Side-chain edits in an antibody Fv directed at a DUF721 domain-containing protein

Target, a DUF721 domain-containing protein or one domain of it: MLDGLLESVIAELGAGQKLAECRARMVWEEAVGPALAQHARPLRVRRGQLEIAVPSAVWRTQLSFMQQDIIARINQLLGSEVVKGLRLLNQTESEDV

Starting Fv: VH: QVQLVQSGGEVKKPGASVKVSCKASGYTSDISLSSWVRQAPGQGLEWMGWILVGFDFTNYEQKFQGRVTMTTDTSTGTAYMELRSLTSDDTAVYYCARNNFFPEEERYDGGMDVWGQGTTVTVSS VL: DIQLTQSPDSLAVSLGERATINCKSSQSLLHSEHNVDVLAWYQQKPGQPPKLLIYWASTRASGVPDRFSGSGSGTDFTLTISSLQAEDVAVYYCQQELSTPYTFGGGTKVDIK

Predicted starting complex, target first:
Amino acid sequence: MLDGLLESVIAELGAGQKLAECRARMVWEEAVGPALAQHARPLRVRRGQLEIAVPSAVWRTQLSFMQQDIIARINQLLGSEVVKGLRLLNQTESEDV
Amino acid sequence: QVQLVQSGGEVKKPGASVKVSCKASGYTSDISLSSWVRQAPGQGLEWMGWILVGFDFTNYEQKFQGRVTMTTDTSTGTAYMELRSLTSDDTAVYYCARNNFFPEEERYDGGMDVWGQGTTVTVSS
Amino acid sequence: DIQLTQSPDSLAVSLGERATINCKSSQSLLHSEHNVDVLAWYQQKPGQPPKLLIYWASTRASGVPDRFSGSGSGTDFTLTISSLQAEDVAVYYCQQELSTPYTFGGGTKVDIK
């Protein structure tokens, strides 16, 4: 069945994408340093958007104007263009189960 | 009302290092992006890098990577830029500059609205 | 890296006349999230640090006279001094802050004719 082969290729692509998204969260502290990471915590990646919990409005504003530099650092550490943008959320320590 | 006051001019020999300080007065923000810009005699402005003041988050222009270190001392509100392995090509005026932040308005303007007076570094044999 | 090309390199303008300085970027300077072009203009007089005139392409900084205006978008930007005054003799620089390195244009020297 053509659908079975296509589904296997999509699953491999999906697993590779999921792994890259996990690595994006894992390299956050290396990308921005431990001090900044205490004010801005990675949550998840959705559709190329790295969602970051940033409860301080001042921090969200500052980070939004550093966005392209942060994205470049993350993708350089990953070795590929996984993250397309940052989404800065007004959340405190949220859990993504 | 924010002022940036830089350390005084220095004369250095080739191969030495220089460390320029930039102290904010009248400035109470615990978040600011401090850029360092230099200008060789008769030349234009050259961006060297920035540091997020109070943090170890830096970005250096490629030609200075490995020779420059930017740091801050949060207890004094002072930013530092150290340039190592100086050559005569490093003779310039070195400026610190910051984005303007308005805490009462929670507003963050673009551009570098606050500049230090400049520090002249002369590298001569 | 984003390159900025200013033109002309120098110009001489009669007192009270219009001065026009152009800055061209090798890439779009539009910040898509904030929907602003991240370009600034600075004035520098001899022996002084640069002074911010315009940010985000067209917003005048506090205390900057109305005769200074910025325009343009994307890759093409203009600084206009509508009625040149004696104190406006300086070198003018554009700068982008969209992406590091935060490059400057080469500068434009403005003199009284």
């Amino acid at each position: 069945m053509l659908d079975g082969l296509l589904e296997s290729v999509i699953a491999e692509l999906g697993a590779g994408q999921k792994l890259a998204e996990c690595r994006a969260r894992m390299v956050w502290e290396e990308a921005v340093g431990p001090a900044l990471a205490q004010h801005a915590r990675p949550l998840r990646v959705r559709r190329g958007q790295l969602e970051i919990a940033v409860p301080s409005a001042v921090w969200r504003t500052q980070l939004s104007f550093m966005q392209q530099d942060i994205i470049a650092r993350i993708n350089q550490l990953l070795g590929s263009e996984v993250v397309k943008g940052l989404r800065l959320l007004n959340q405190t320590e949220s859990e993504d189960v | 009302q924010v002022q940036l006051v830089q350390s005084g001019g220095e004369v250095k020999k080739p191969g030495a290092s220089v460390k320029v300080s930039c102290k904010a007065s009248g400035y109470t923000s615990d978040i600011s992006l401090s850029s360092w810009v230099r200008q060789a005699p008769g030349q234009g402005l050259e961006w060297m890098g920035w540091i997020l003041v109070g943090f170890d988050f830096t970005n250096y222009e490629q030609k200075f990577q490995g020779r420059v270190t930017m740091t801050t001392d949060t207890s004094t509100g002072t930013a530092y830029m150290e340039l190592r392995s100086l050559t005569s090509d490093d003779t310039a005026v070195y400026y610190c500059a910051r984005n303007n932040f308005f805490p009462e308005e929670e507003r963050y303007d673009g551009g570098m609205d606050v500049w230090g007076q400049g520090t002249t570094v002369t590298v001569s044999s | 890296d984003i390159q900025l090309t200013q033109s002309p390199d120098s110009l001489a303008v009669s007192l009270g006349e219009r001065a026009t300085i152009n800055c061209k970027s090798s890439q779009s300077l539009l910040h898509s999230e904030h929907n602003v072009d991240v370009l600034a203009w600075y004035q520098q007089k001899p022996g002084q640090p640069p002074k911010l005139l315009i940010y985000w392409a067209s917003t005048r900084a506090s205390g900057v006279p109305d005769r200074f205006s910025g325009s343009g978008s994307g890759t093409d930007f203009t600084l206009t001094i509508s009625s040149l005054q004696a104190e406006d003799v300086a070198v003018y620089y554009c700068q982008q802050e969209l992406s590091t390195p935060y490059t400057f244009g080469g500068g434009t020297k403005v003199d009284i004719k």

The site is largely helical. Target Val32, Leu36, Val58, Trp59, Phe65, Met66 and Ile70 offer nonpolar surface, interspersed with polar His39, Thr61, Gln62, Ser64, Asp69 and Arg73. Binder residues are labelled VH or VL and numbered sequentially along each chain; unlabelled residues belong to the target. Each candidate is compared with the baseline, the best design up to that point. All structures and binding effects are computed estimates that only experiments could confirm.

1. VH Phe57→Leu + VH Thr58→Ser makes binding less likely, by the model. In the baseline, the CDR-H2 ring of VH Phe57 lies against Val32, Leu36, Met66, Ile70 and Arg73, while the VH Thr58 backbone hydrogen-bonds to Arg73. The candidate has no reliable pose. Serine keeps the same backbone, so reduced coverage by leucine is the likelier cause, though neither edit is isolated.

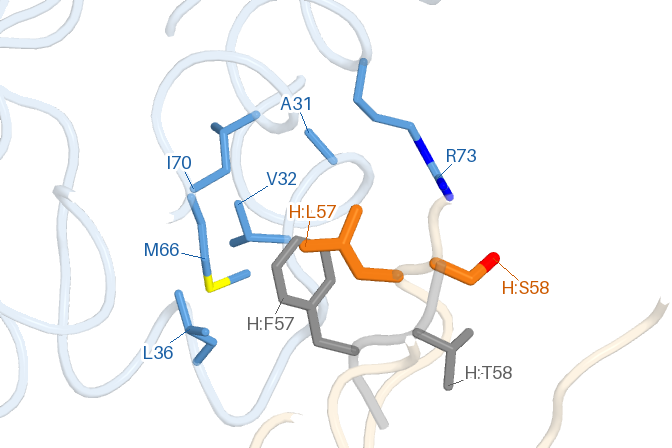
VH Phe57→Leu + VH Thr58→Ser near target Val32, Leu36, Met66, Ile70 and Arg73, with old side chains gray, new ones orange and target residues blue. Each close-up shows one of several predicted models, with close polar atoms joined by dashes; the text counts only contacts that most of the models share.

2. With VH Asp56→Glu + VH Phe57→Trp + VH Thr58→Pro, the model rates binding less likely. VH Asp56 only grazes Gly33, but the other two positions are well engaged. Tryptophan may be too bulky, and proline may distort the backbone that meets Arg73. The predicted placement is too uncertain to tell.

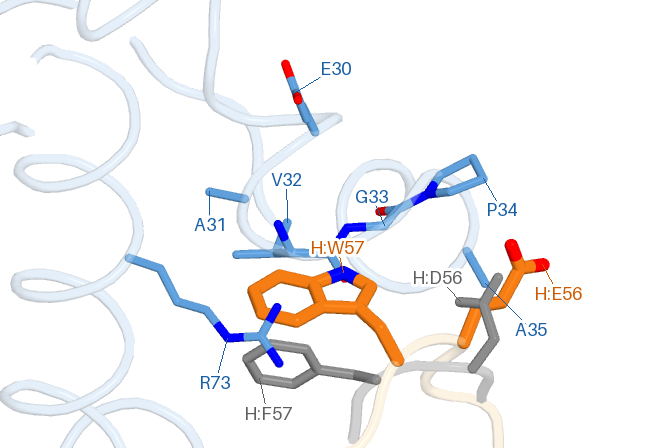
VH Phe57→Trp + VH Asp56→Glu overlaid on the baseline pose, near target Val32, Gly33 and Arg73.

3. VH Asn59→Val is far more likely to bind, by the model, and becomes the baseline. The CDR-H2 asparagine hardly reaches Asp69 and Arg73, whereas valine packs against Asp69, as VH Phe57 now does too. The gain comes despite losing the VH Trp50 contact and VL Thr100 backbone hydrogen bond with Asp69, and the VL Trp56 contact with Phe65. A compact nonpolar group may seat the loop better here.

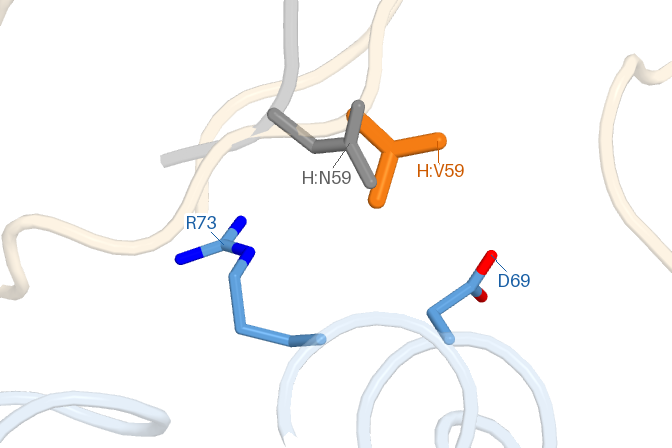
VH Asn59→Val beside target Asp69 and Arg73.

4. VH Leu33→Phe + VH Trp50→Phe + VH Glu106→Asp is predicted to be far less likely to bind. VH Trp50 rests on Met66 in the baseline, while VH Leu33 merely brushes Gln62 and VH Glu106 skims Ala57 and Val58. Shrinking the tryptophan or crowding CDR-H1 could be responsible, but no dependable pose emerges.

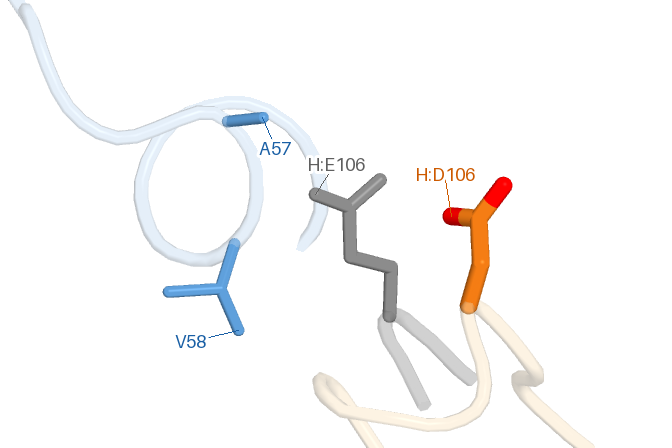
VH Glu106→Asp near target Ala57 and Val58.

5. For VH Trp50→Ser + VH Phe101→Trp, the modelled likelihood of binding falls sharply. Serine removes the ring on Met66, and tryptophan enlarges a CDR-H3 residue lying against Val58 and Thr61. The complex is poorly defined. Both this candidate and the previous one lose VH Trp50, which suggests, without proving, that its bulk matters.

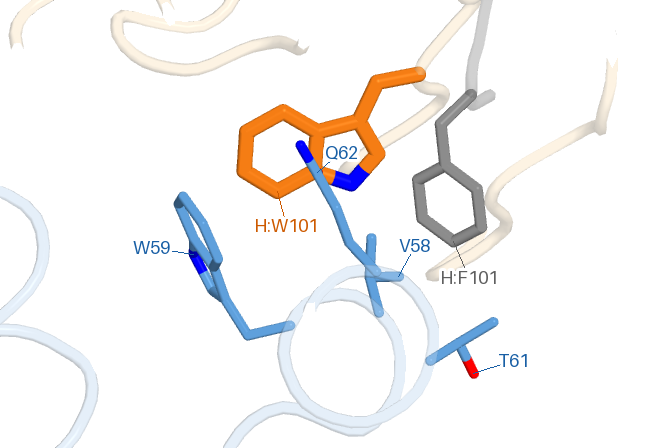
VH Phe101→Trp among target Val58, Trp59, Thr61 and Gln62.

6. VH Phe55→Ile + VH Phe57→Arg + VH Pro103→Ser leaves binding far less likely in the model. VH Phe55 normally covers Ala35, Leu36, His39 and Trp59, while VH Pro103 is peripheral to Val58. The candidate cannot be placed with confidence. It gives up both CDR-H2 phenyl rings and puts a positive charge near Arg73, either of which could be costly.

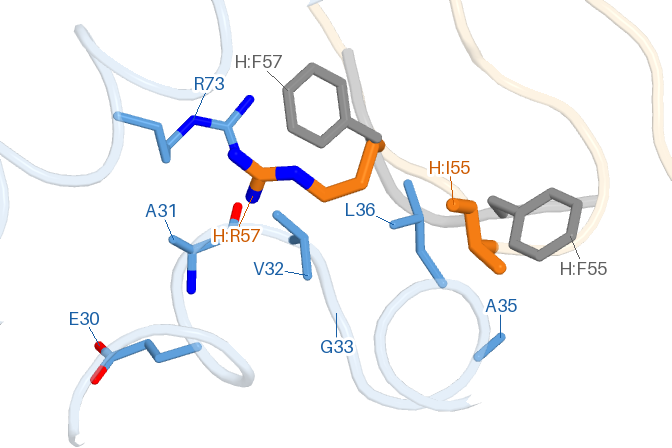
VH Phe57→Arg + VH Phe55→Ile overlaid on the baseline pose, near target Val32, Ala35, Leu36 and Arg73.

7. VH Phe55→Tyr + VH Phe102→Tyr + VL Glu33→Phe is more likely to bind, by the model, and is carried forward. VH Tyr55 keeps the phenylalanine's packing and adds a hydrogen bond to His39. In CDR-L1, VL Phe33 replaces glancing contacts at Ser64 and Gln67 with packing on Ser64, which VL His31 also gains. VH position 102 has no consistent contact before or after. The hydrogen bond is a plausible contributor, but the credit cannot be divided.

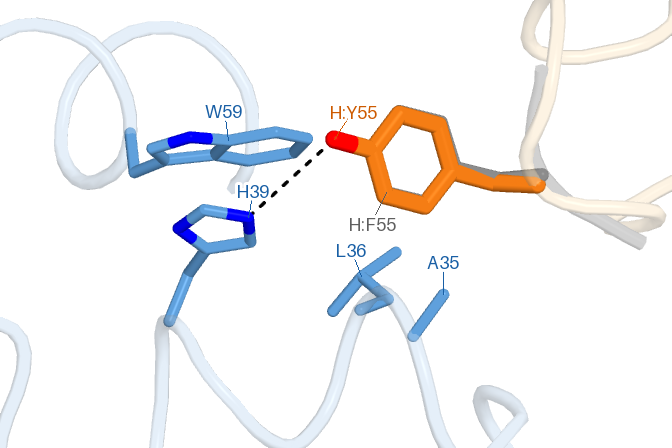
VH Phe55→Tyr with target Ala35, Leu36, His39 and Trp59.

8. The model finds VH Leu52→Glu + VH Tyr55→Lys far less likely to bind. VH Leu52 sits against Trp59, Gln62 and Met66, next to the patch covered by VH Tyr55. No convincing pose remains, probably because charged groups are costly to bury against this mostly nonpolar surface.

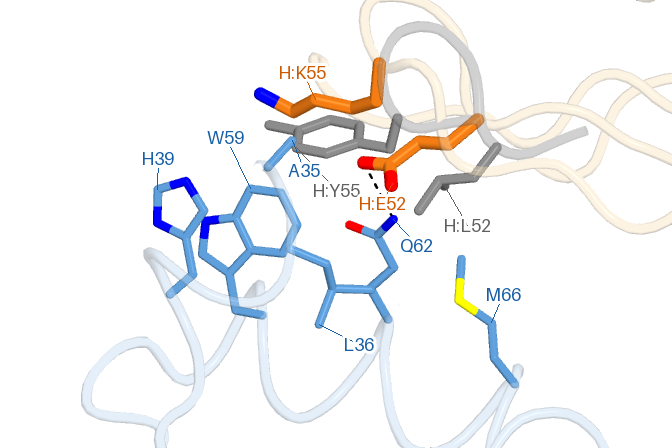
VH Tyr55→Lys + VH Leu52→Glu near target Leu36, His39, Trp59 and Met66.

9. VH Val59→Asn, a reversion, makes predicted binding far less likely. Asparagine hydrogen-bonds to Asp69, but the packing of VH Val59 and VH Phe57 on that residue disappears, and VH Leu52 trades Met66 for Leu36. Together with candidate 3, this suggests that close packing is worth more here than an exposed hydrogen bond, which must compete with water.

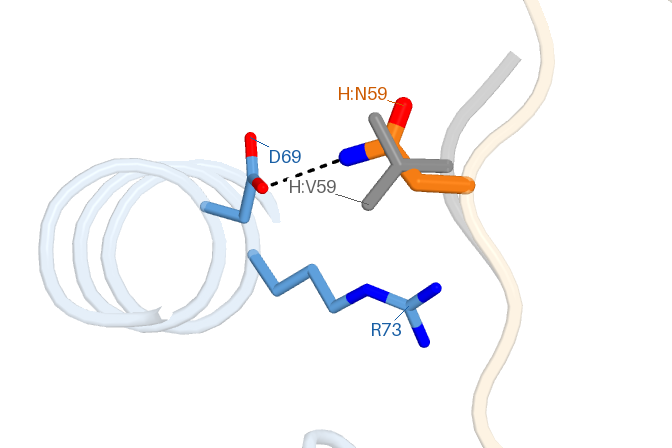
VH Val59→Asn beside target Asp69 and Arg73.

10. VH Tyr55→Trp + VL Thr100→Val is much less likely to bind, by the model. The edits remove the hydroxyl of VH Tyr55, which bonds to His39, and that of CDR-L3 VL Thr100, which bonds to Asp69. Tryptophan also needs more room. With the pose unresolved, lost hydrogen bonds and crowding both remain possible causes.

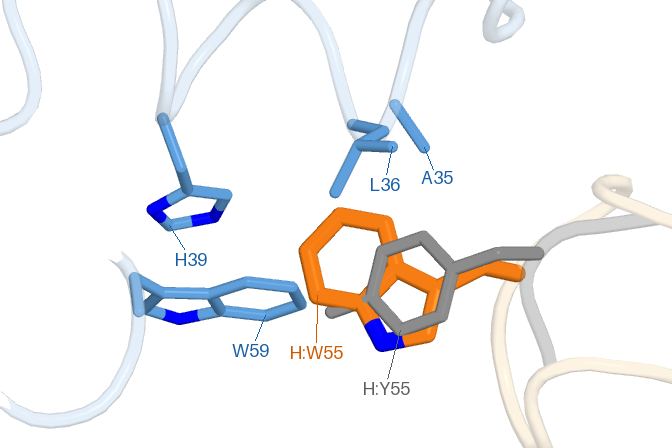
VH Tyr55→Trp near target Ala35, Leu36, His39 and Trp59.

11. With VH Phe57→Ile + VL Phe33→Tyr, binding becomes far less likely in the prediction, and no firm pose is found. The VL edit only adds a hydroxyl to the ring at Ser64. The VH edit is the stronger suspect, since branched isoleucine may not span the surface from Val32 to Arg73 as a flat ring does.

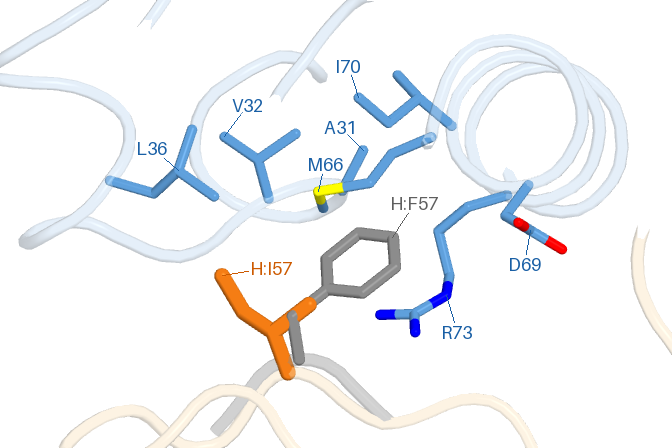
VH Phe57→Ile overlaid on the baseline pose, near target Val32, Met66, Ile70 and Arg73.

12. VH Val59→Asn + VL Phe33→Glu + VL His34→Gln is modelled as far less likely to bind. VH Asn59 again swaps packing on Asp69 for a hydrogen bond. VL Glu33 leaves Ser64 and bonds to Gln67, while VL Gln34 keeps the histidine's Ser64 hydrogen bond and Phe65 contact but loses Thr61. The VH reversion alone causes a large drop in candidate 9, so the VL edits need not be to blame.

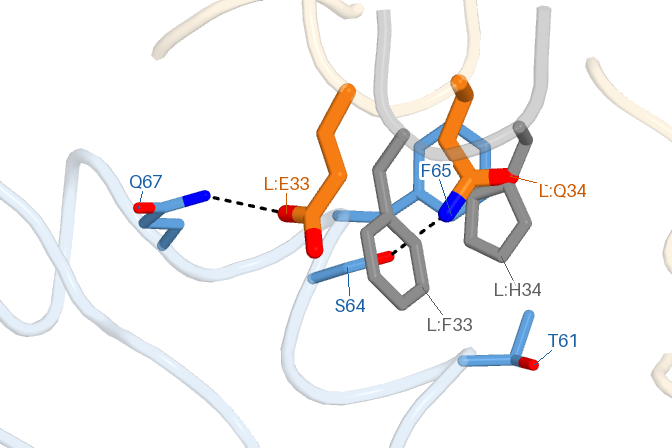
VL His34→Gln + VL Phe33→Glu with target Thr61, Ser64, Phe65 and Gln67.

13. VH Phe57→Lys greatly lowers the computed likelihood of binding. The ring's contacts with Val32, Met66, Asp69, Ile70 and Arg73 give way to an uncertain pose. Although lysine could in principle pair with Asp69, this single edit suggests that a flexible, charged chain cannot replace broad nonpolar packing.

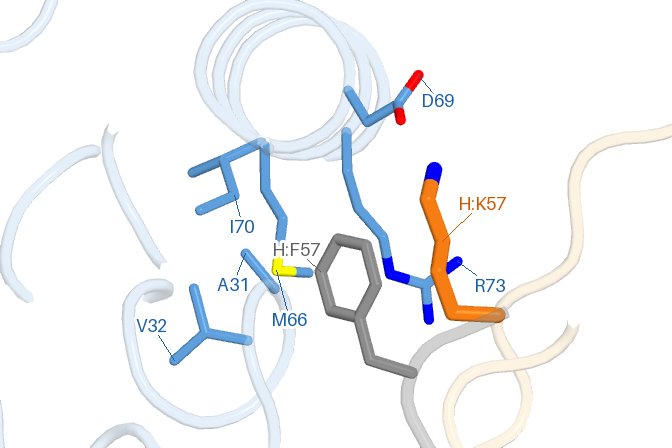
VH Phe57→Lys near target Val32, Met66, Asp69, Ile70 and Arg73.

14. VH Asn100→Met + VH Pro103→Val is more likely to bind, by the model, and becomes the baseline. VH Val103 packs against Thr61, where proline only grazed Val58. Elsewhere in CDR-H3, VH Phe101 shifts from Val58 to Phe65, VH Tyr102 takes up Val58, and VH Tyr108 releases Phe65. VH position 100 makes no lasting contact in either form. The loop appears to settle into a better fit, to which either edit could contribute.

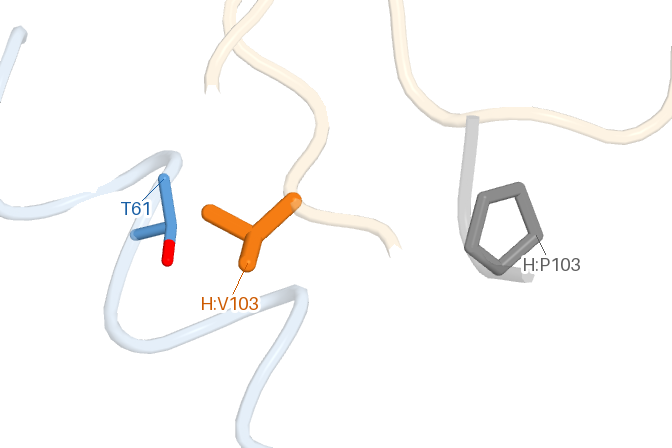
VH Pro103→Val at target Thr61, with the old binder overlaid on the new pose.

15. VH Leu52→Trp + VH Phe101→Ile + VH Tyr108→Val makes binding far less likely, by the model. VH Trp52 keeps the leucine's contacts and reaches Leu63, but VH Tyr55 loses both its packing and its hydrogen bond at His39. VH Ile101 no longer holds Phe65, while VH Val108 stays on Thr61. The larger ring may displace its CDR-H2 neighbour, and the smaller CDR-H3 residues may add to the loss.

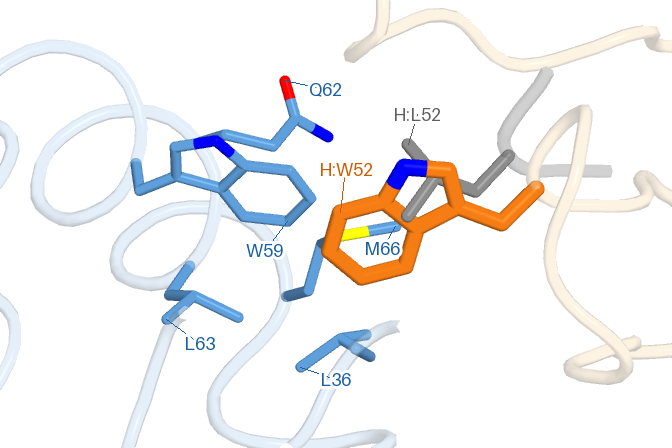
VH Leu52→Trp among target Leu36, Trp59, Gln62, Leu63 and Met66.

16. VL Phe33→Asn is about as likely to bind as the baseline, by the model, and is not adopted. Packing on Ser64 is exchanged for a hydrogen bond to Gln67. This position appears to accept either interaction, so its ring is probably dispensable.

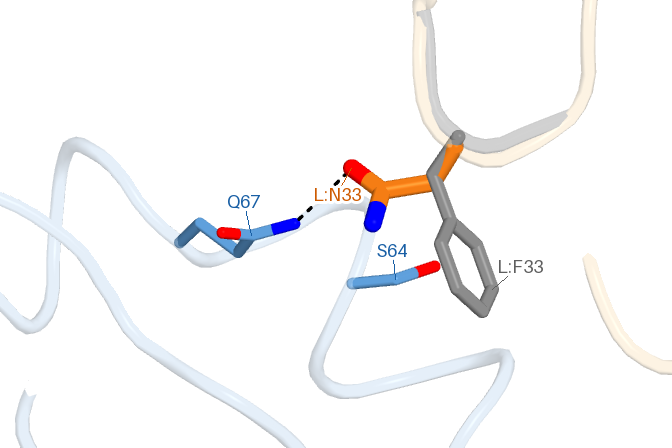
VL Phe33→Asn beside target Ser64 and Gln67.

17. For VH Leu52→Asn, the model rates binding far less likely. Leucine nestles among Leu36, Trp59, Gln62 and Met66, and its replacement yields no trustworthy pose. Because asparagine is similar in size, the loss probably reflects a polar amide in a nonpolar setting.

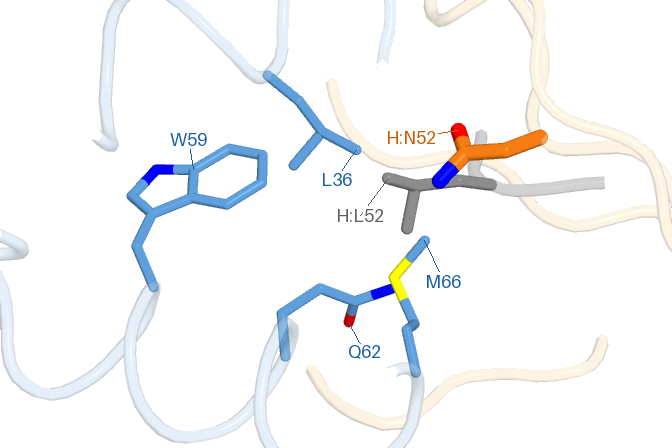
VH Leu52→Asn near target Leu36, Trp59, Gln62 and Met66.

18. VH Ile31→Leu + VH Phe57→Gln is far less likely to bind, according to the model. CDR-H1 VH Ile31 lies against Val58, Trp59 and Gln62, and leucine alters its branching. Glutamine removes the ring over Met66 and Ile70. The pose is indeterminate, and earlier results at VH position 57 point to that edit without clearing the other.

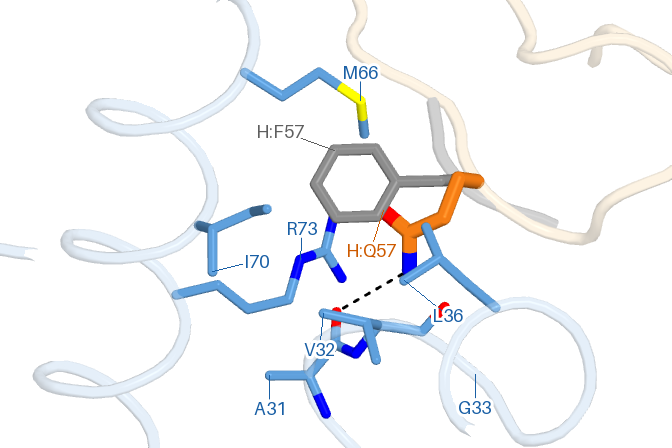
VH Phe57→Gln near target Val32, Leu36, Met66, Ile70 and Arg73.

The best design is candidate 14, which has a confidently predicted interface and is far more likely to bind than the starting Fv, by the model. It carries VH Phe55→Tyr + VH Asn59→Val + VH Asn100→Met + VH Phe102→Tyr + VH Pro103→Val + VL Glu33→Phe.

Final Fv: VH: QVQLVQSGGEVKKPGASVKVSCKASGYTSDISLSSWVRQAPGQGLEWMGWILVGYDFTVYEQKFQGRVTMTTDTSTGTAYMELRSLTSDDTAVYYCARNMFYVEEERYDGGMDVWGQGTTVTVSS VL: DIQLTQSPDSLAVSLGERATINCKSSQSLLHSFHNVDVLAWYQQKPGQPPKLLIYWASTRASGVPDRFSGSGSGTDFTLTISSLQAEDVAVYYCQQELSTPYTFGGGTKVDIK

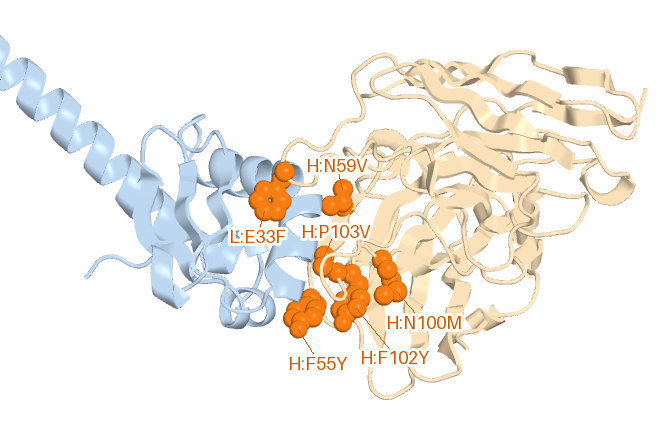
The final complex, with the target pale blue, the binder pale orange and side chains that differ from the start as orange spheres.

The predictions favor a largely nonpolar CDR-H2 against this target. The clearest preferences, supported by single edits, are leucine at VH 52 against Trp59 and Met66, phenylalanine at VH 57 over Val32, Met66 and Ile70, and valine at VH 59 against Asp69. Combined edits also favor VH Tyr55 bonding to His39, VH Trp50 on Met66, and a CDR-H3 that covers Val58, Thr61 and Phe65 with aromatic rings and valine. VH Ile31 adds packing around Trp59. Hydrogen bonds from VL His31 and VL His34 to Ser64, VL Thr100 to Asp69 and the VH Thr58 backbone to Arg73 complete the modelled interface, while VL 33 tolerates a ring or an amide. The predictions argue against polar or charged side chains at VH 52 and 57, against trading packing for a hydrogen bond at VH 59 and, less certainly, against tryptophan at VH 52, 55 or 57.